# Reading the interface between a minibinder and CheW

The target, chemotaxis protein CheW from Pseudomonadota: MTDLIATQRSAASVSPTVAEPAQYLTFMLGGEAFAIGILSIKEIIEYQGLTTVPMMPECVRGVINLRGAVVPVIDLQARLGRRSSEVTKRTCIVIVEVQGEDERQVVGVVVDVVNEVLEIAPADIEPAPTFGARIRTDFIAGMGKVRGKFVILLDVDTVLAIADELIGRAGAAHEPAVALT

The starting design, a minibinder of 72 residues: SPMAEFIFGFMEKGVELLLERLDRVYKRRGDRAGMRRLERMTRSFEDIVARQDYTELMELLEEVKRAVRATQ

Predicted complex (target, then binder):
Amino acid sequence: MTDLIATQRSAASVSPTVAEPAQYLTFMLGGEAFAIGILSIKEIIEYQGLTTVPMMPECVRGVINLRGAVVPVIDLQARLGRRSSEVTKRTCIVIVEVQGEDERQVVGVVVDVVNEVLEIAPADIEPAPTFGARIRTDFIAGMGKVRGKFVILLDVDTVLAIADELIGRAGAAHEPAVALT
Amino acid sequence: SPMAEFIFGFMEKGVELLLERLDRVYKRRGDRAGMRRLERMTRSFEDIVARQDYTELMELLEEVKRAVRATQ
């Protein structure tokens, strides 16, 4: 590396940012701790009745009307390949914004209970495991170490990658029936 | 309702942590305009929490998230 490169970096040393701790919402699914980054979260709401929509994948619980917008609600347990969550008094829907193929989409995810909001420093995040994972590893952004235990950090853009397809299906379900023969 | 108060607490903590992040970043960079915006957002946050206004808290969360993204 030459002095020329070093000089250029020095002159432009409004530094690449220090890797800031990221902020997470942690929650439980089937007795295990998971997390989603706060930057992806729009709000948290109580679980209440949903409108079911025919011809949806098993992981889709239904839709809700969120201030005039139709928002699909995903059973996150089922999306992770596990048994669907049971609804209790503590069940919540976390409203997240995800990147679809060409646009951002708003999707609700069912969680068993919201646990806490905290920061996790980059040094406390390990890569997804390469073996023994019970969840698709492309769904895992990392393993956050919190007070001596690991929390699974979800890659919501990947986990909810079917959001565009779900929005299209929900919209089609509102169209009039085809003409009878 | 008790669940609504519970939920407000998580959203409140989310905003708080993001404001603390902005404080660290703006101070490290000497970003005076950022610090002035942070002071305004912090005053709004305190008022919103005192009134327990969830709608305004959600709107502030979106504003703070935009500011955080602008630092990345």
């Amino acid at each position: 590396m030459t002095d020329l490169i070093a000089t250029q970096r020095s002159a432009a040393s409004v530094s690449p940012t220090v890797a800031e701790p990221a902020q997470y919402l942690t929650f439980m699914l089937g007795g295990e701790a998971f997390a989603i980054g706060i930057l992806s979260i729009k709000e948290i709401i109580e679980y209440q009745g949903l409108t079911t929509v025919p011809m949806m994948p098993e992981c889709v619980r239904g839709v809700i009307n969120l201030r005039g917008a139709v928002v699909p609600v995903i059973d996150l347990q089922a999306r992770l390949g596990r048994r669907s969550s049971e609804v209790t008094k503590r069940t919540c829907i976390v409203i997240v914004e995800v990147q679809g193929e060409d646009e951002r989409q708003v999707v609700g995810v069912v969680v068993d209970v919201v646990n806490e909001v905290l920061e996790i420093a980059p040094a406390d995040i390990e890569p997804a495991p390469t073996f023994g994972a019970r969840i698709r590893t492309d769904f895992i952004a990392g393993m956050g170490k919190v007070r001596g235990k690991f929390v699974i950090l979800l890659d919501v853009d990947t986990v909810l990658a079917i959001a565009d397809e779900l929005i299209g299906r929900a919209g089609a379900a509102h169209e009039p029936a085809v003409a009878l023969t | 309702s008790p669940m609504a108060e519970f939920i407000f607490g998580f959203m409140e903590k989310g905003v708080e942590l993001l404001l603390e992040r902005l404080d660290r970043v703006y101070k490290r960079r000497g970003d005076r305009a950022g610090m002035r915006r942070l002071e305004r957002m912090t005053r709004s946050f305190e008022d919103i929490v005192a009134r327990q206004d969830y709608t305004e808290l959600m709107e502030l969360l979106e504003e703070v998230k935009r500011a955080v993204r602008a630092t990345q």

Every structure and binding outcome described here was predicted by computation, not measured.

The site centred on two stretches of CheW strand, K42 to E46 and V114 to E119. Beside them lay the hydrophobic residues I38 and L39, a polar Q23, and a loop carrying E20.

Helix 1 of the binder ran along this surface. Its I7 and M11 rested on the first stretch, F10, K13 and L17 on the second, and L18 on target I38 and L39. Farther along, binder R21, R24 and R28 reached the polar patch formed by target Q23, E20 and E119. Helix 3 lined the side of the site from target L39 to I44.

Each trial edited the running best, at first the starting design, and was compared with it. Edits were carried forward only when predicted binding became stronger.

## Helix 1 along the target strands

Trial 1 made the edits K13D+L17Y, and predicted binding was much weaker. Binder K13 had leaned on target V117, while binder L17 had nestled among Q23, V117, L118 and E119. The variant adopted a different pose, with D13 grazing target M55 and Y17 finding no lasting partner. Aspartate lacks lysine's long aliphatic stem, and tyrosine needs more room than leucine, so either edit could have unsettled the packing.

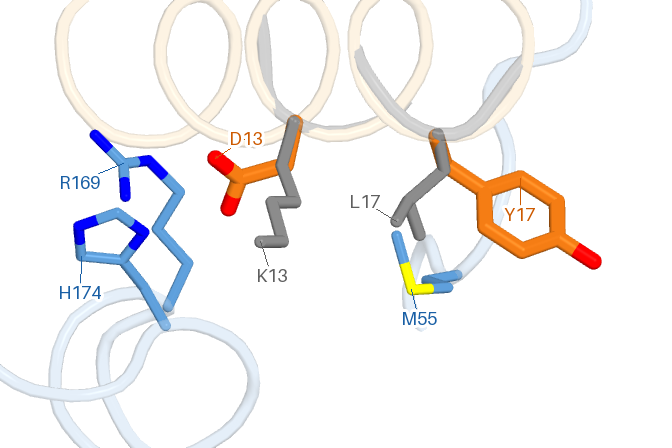
K13D+L17Y near target M55, R169 and H174, with the earlier binder laid onto the variant's pose, old side chains in gray, new ones in orange and target residues in blue. Throughout, dashed lines are the polar contacts of just the one model drawn; some don't hold up in repeat predictions, and the text doesn't count them.

In trial 2, I7W+R21P weakened predicted binding sharply. Binder I7 had covered target I44, I45 and E46, and binder R21 had hydrogen-bonded to target Q23. The variant could not be placed reliably, so its contacts were unknown. Tryptophan may have crowded the strand, while proline, which cannot donate a backbone hydrogen bond, may have distorted helix 1.

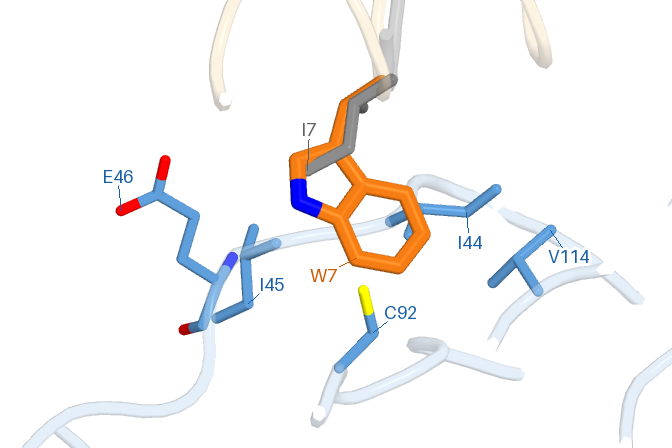
I7W overlaid on the earlier pose, beside target I44, I45, E46, C92 and V114.

Trial 3 combined I7W+L18Y and also gave much weaker predicted binding. Binder I7 had sat on the strand around target I44, and binder L18 against target Q23, I38 and L39. With large aromatic rings at both positions, no dependable arrangement emerged. Crowding was a plausible cause, though neither edit was tested alone.

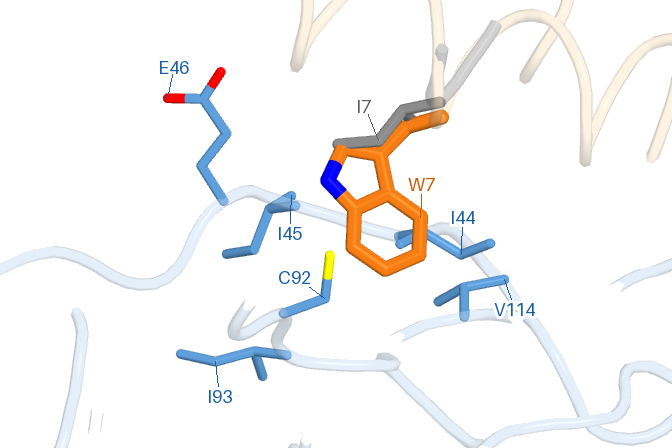
I7W overlaid on the earlier pose, with target I44, I45, E46, C92, I93 and V114.

With F6W+Y54L in trial 4, predicted binding became far weaker. Binder F6 had only brushed target V114, whereas Y54, on helix 3, had hydrogen-bonded to the backbone of target I44. Afterwards both lay outside the original site, W6 against target P57, L166 and I167, and L54 against target V70. Binder F10 also lost target L25. A leucine side chain cannot make tyrosine's hydrogen bond, and tryptophan may have favored a competing hydrophobic patch.

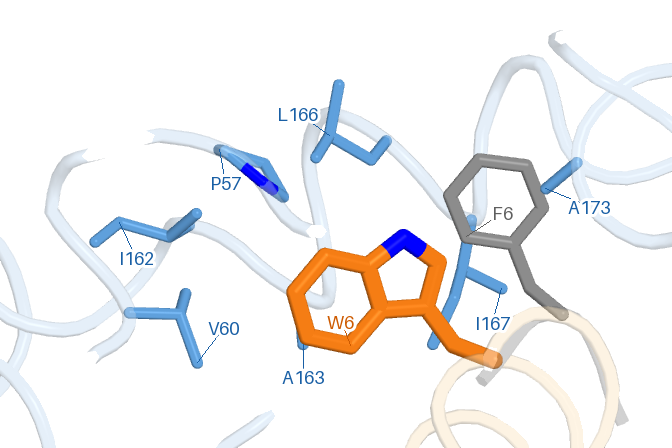
F6W with target P57, V60, I162, A163, L166, I167 and A173, the earlier binder laid onto the variant's pose.

## The polar patch around target Q23 and E20

Trial 5 made the single edit R21S, which left predicted binding much weaker. The arginine's hydrogen bond to target Q23 disappeared, serine made no consistent contact, and the binder took another pose. Serine can form hydrogen bonds too, but it was probably too short to span this gap.

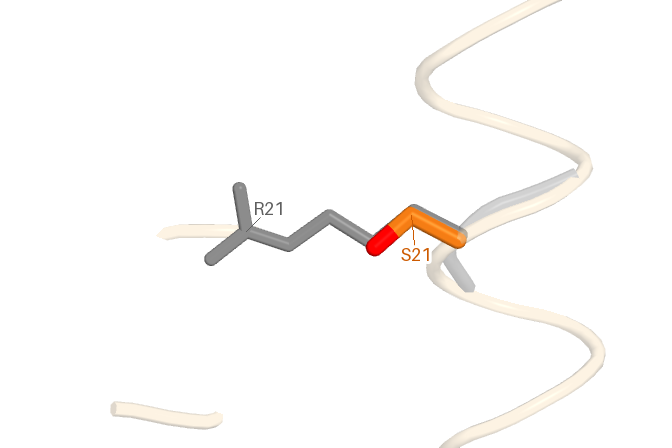
R21S, with the earlier binder laid onto the variant's pose and no target residue near enough to draw.

For L18I+R29Y, in trial 6, predicted binding was far weaker. Binder L18 had fitted against target Q23, I38 and L39, while binder R29 had no regular partner. The variant's placement was uncertain. Isoleucine branches closer to the backbone than leucine and may have fitted poorly despite its equal size, but an effect of R29Y could not be excluded.

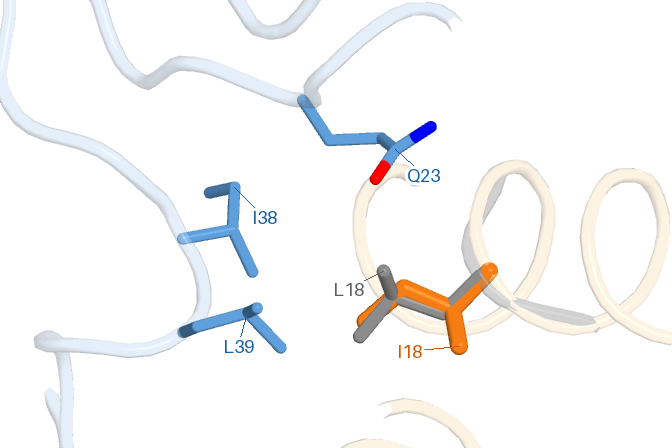
L18I overlaid on the earlier pose, next to target Q23, I38 and L39.

R24L, the edit in trial 7, greatly weakened predicted binding. Binder R24 had formed salt bridges with target E20 and E119, linking the loop to a strand. Leucine held no stable contact, and the pose changed. This acidic patch appeared to need a long, positively charged partner.

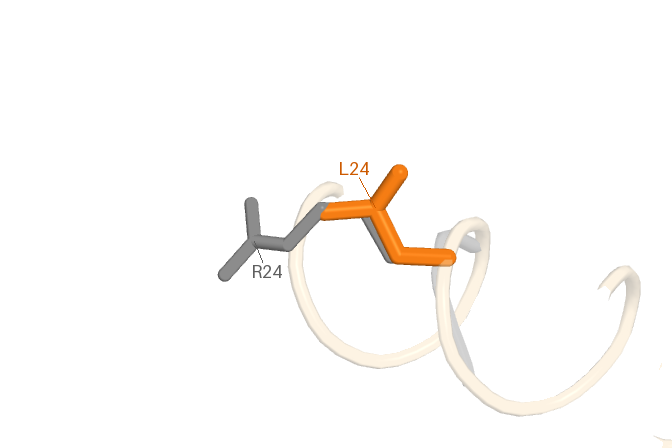
R24L, with the earlier binder superimposed on the variant's pose and no target residue within drawing range.

## The surface from target I38 to E43

Trial 8 introduced E39R+M58I, and predicted binding was stronger. Binder position 39, on helix 2, had no persistent target contact as either residue. At binder position 58, isoleucine rested on target E43 just as methionine had. The contacts therefore did not explain the gain. A less flexible side chain at 58 or a more positive binder surface might have helped. Both edits entered the running best.

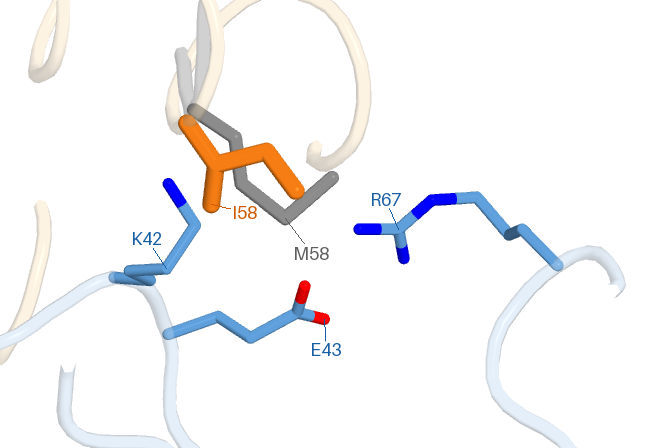
M58I beside target K42, E43 and R67.

In trial 9, G14A strengthened predicted binding. The glycine, midway along helix 1, had scarcely reached target V117, whereas alanine set its methyl group against target I38. Alanine also favors a helix more than glycine does, so the edit may have both filled a small gap and steadied the backbone. The running best now carried G14A+E39R+M58I.

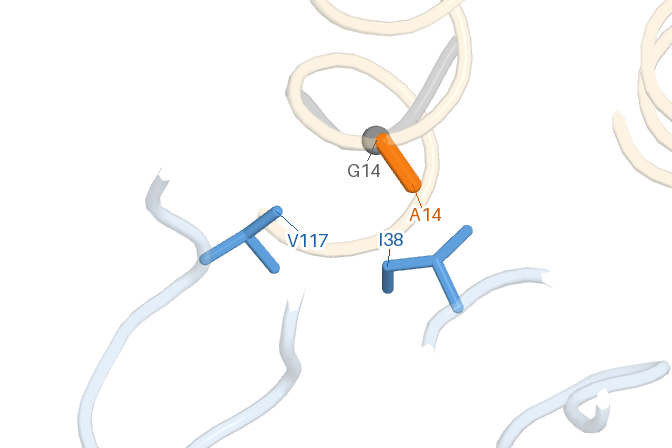
G14A with target I38 and V117.

Trial 10 tried A14I, with predicted binding about the same. Isoleucine kept target I38 and added I41 and V117. Elsewhere, binder F6 met target V114, binder F10 met L25, and binder Y54 hydrogen-bonded to E43. However, binder S1 lost a hydrogen bond to target E46, and binder L18 lost Q23. These gains and losses may have cancelled, and alanine stayed.

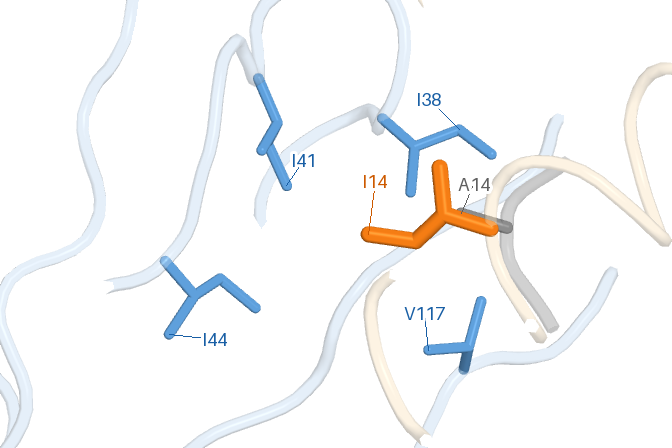
A14I among target I38, I41, I44 and V117.

## The strand from target V114 to V117

F10Q, in trial 11, left predicted binding essentially unchanged. Phenylalanine had lain across target V114, N115, E116 and V117. Glutamine touched E116 and hydrogen-bonded to the backbone of V117, while binder F6 and A14 picked up target V114 and V117, respectively. Exposed strand backbone can satisfy a polar side chain, which, with help from the neighbours, may have offset the missing ring.

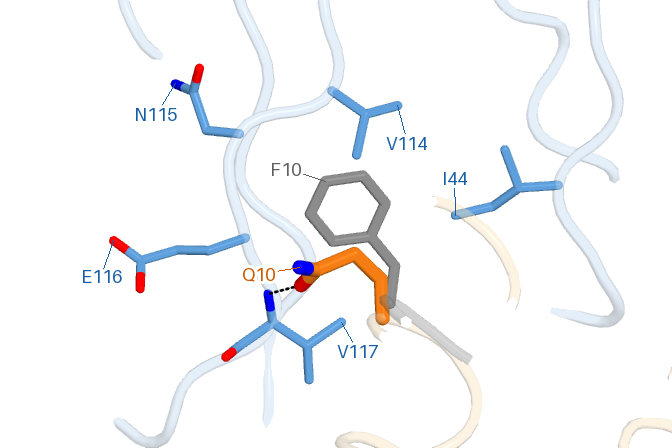
F10Q with target I44, V114, N115, E116 and V117.

Trial 12 tested F10I, and predicted binding again held level. Isoleucine retained only target V114 and E116 from the ring's footprint. Binder F6 and A14 again gained target V114 and V117, binder E62 settled against K42, and binder M11 lost E43. With the glutamine result, this suggested that position 10 did not require an aromatic ring. The running best kept F10.

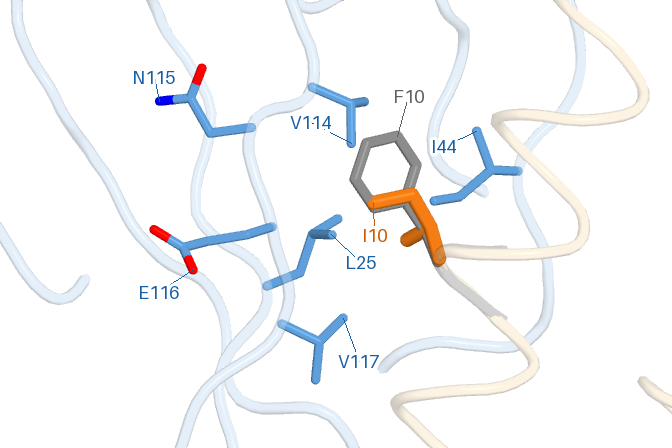
F10I with target L25, I44, V114, N115, E116 and V117.

## Helix 3 beside target K42

With E62W in trial 13, predicted binding stayed about the same. Binder E62 had formed a salt bridge with target K42 but also sat near the like charge of target E97. Tryptophan lay against K42 and hydrogen-bonded to its backbone, and binder K65 gained a hydrogen bond to the backbone of target L39. Giving up an attraction and a repulsion for these contacts seemed an even trade.

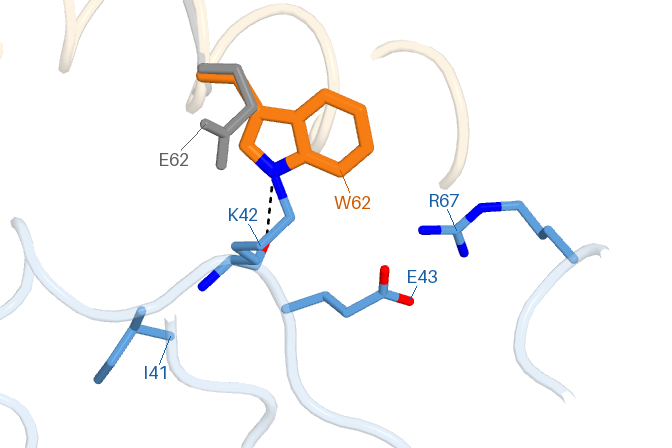
E62W beside target I41, K42, E43 and R67.

Trial 14 paired K13I+K65A, making predicted binding much weaker. Binder K13 had rested on target V117. Binder K65 had lain against target L39 and hydrogen-bonded to the backbone of I41. The variant had no trustworthy pose. Alanine has neither lysine's reach nor its amino group, which made K65A a reasonable suspect, although the branched isoleucine could also have disturbed helix 1.

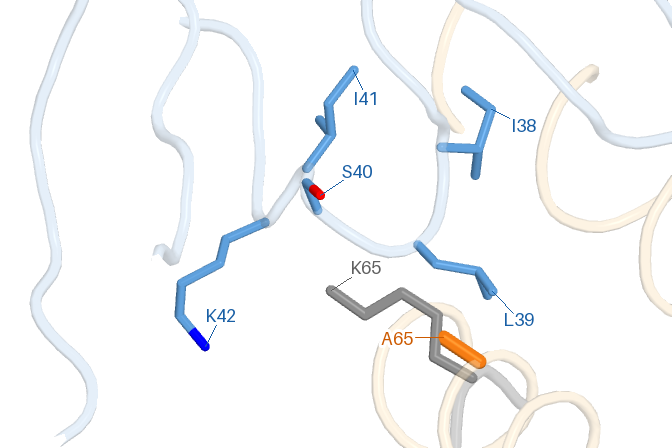
K65A overlaid on the earlier pose, with target I38, L39, S40, I41 and K42.

## Packing around target V117 and I38

In trial 15, F10I+K13Y made little difference to predicted binding. Tyrosine took over lysine's contact with target V117, and isoleucine again kept only V114 and E116. The changes at binder F6, A14 and M11 echoed F10I alone. In this setting, binder position 13 apparently did not need a positive charge.

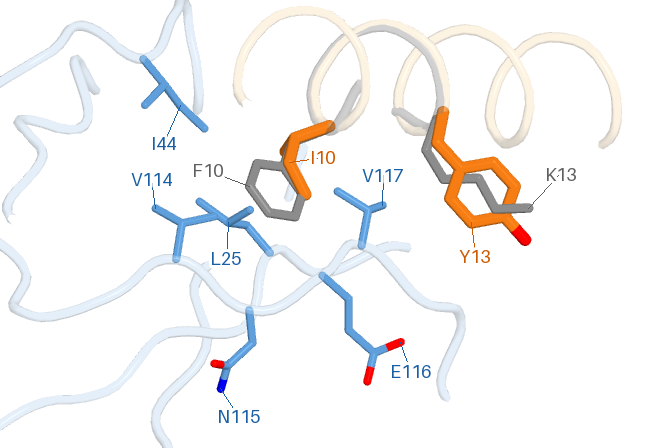
F10I+K13Y with target L25, I44, V114, N115, E116 and V117.

Trial 16 made A4E+L61I, and predicted binding was comparable to that of the running best. Binder A4 had skimmed target E46, and glutamate found no lasting contact. Binder L61 had lightly touched target I38, I41 and K42, and isoleucine still brushed I38 and K42. Binder S1 lost its hydrogen bond to target E46, and binder L18 lost L39. Both edited positions were marginal to the interface, which may explain their tolerance.

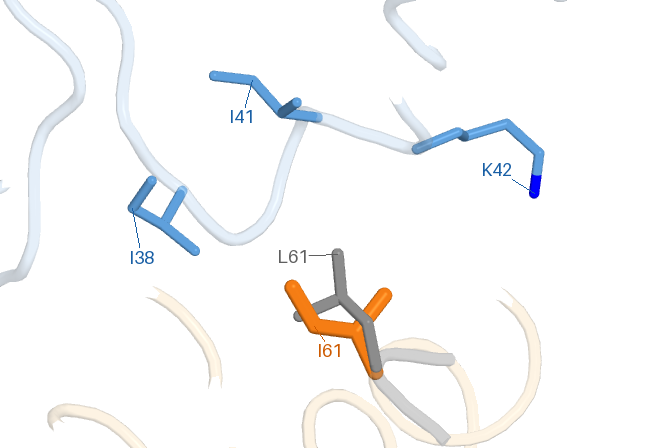
L61I near target I38, I41 and K42.

After K13R+L17Y in trial 17, predicted binding was far weaker. Yet arginine still met target V117, and tyrosine kept leucine's partners, target Q23, V117, L118 and E119, so the contacts offered no explanation. L17Y had also appeared in trial 1, while binder position 13 had accepted tyrosine. That pointed toward a poor fit at 17, without isolating it.

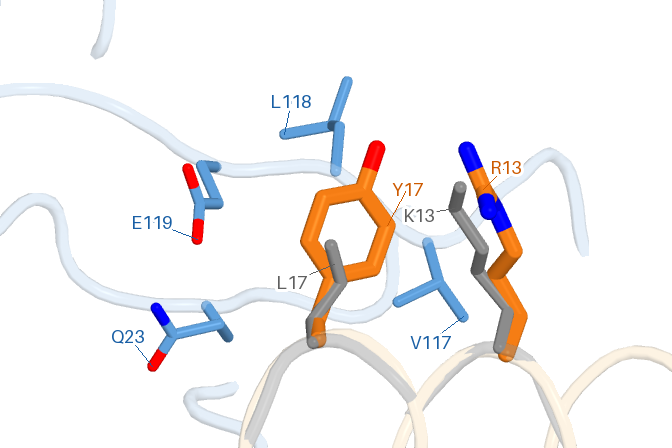
K13R+L17Y with target Q23, V117, L118 and E119.

Trial 18 combined F10I+E62D, with no appreciable shift in predicted binding. Isoleucine again kept target V114 and E116, while binder F6 and A14 gained V114 and V117. The shorter aspartate preserved the salt bridge to target K42 and no longer sat close to E97, but any relief of repulsion brought no net gain. Neither edit was carried forward.

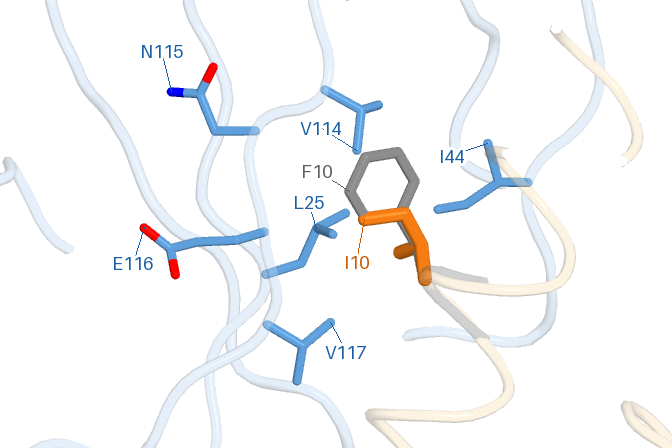
F10I alongside target L25, I44, V114, N115, E116 and V117.

## The whole interface

The best design overall carried G14A+E39R+M58I. Its predicted binding was much stronger than the starting design's, and its interface was modelled with confidence.

Its sequence: SPMAEFIFGFMEKAVELLLERLDRVYKRRGDRAGMRRLRRMTRSFEDIVARQDYTELIELLEEVKRAVRATQ

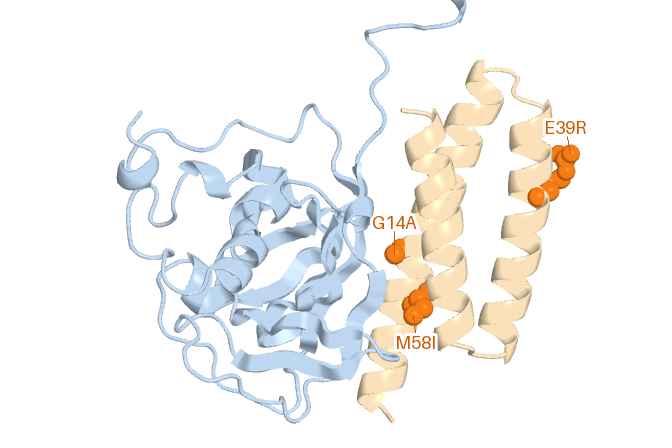
The whole final complex, with CheW in pale blue, the binder in pale orange and the side chains changed by G14A+E39R+M58I as orange spheres.

Against CheW, the predictions favored a helix with a hydrophobic face and long, basic side chains at one end. Single edits supported binder R21 facing target Q23, and binder R24 facing target E20 and E119. At binder position 14, alanine against target I38 improved on glycine, and isoleucine did about as well as alanine.

Paired edits gave less direct support for keeping the binder's aliphatic I7, L17 and L18, along with Y54 and K65 as hydrogen-bond partners for the target backbone. Binder R39 and I58 were favored as a pair. There was more freedom at binder position 10 (phenylalanine, glutamine or isoleucine) and position 62 (glutamate, aspartate or tryptophan).

The predictions argued against serine at binder position 21 and leucine at 24. They also disfavored combinations that put large aromatics at 6, 7, 17 or 18, isoleucine at 18 or proline within helix 1, or that removed the hydrogen-bonding side chains at 54 or 65.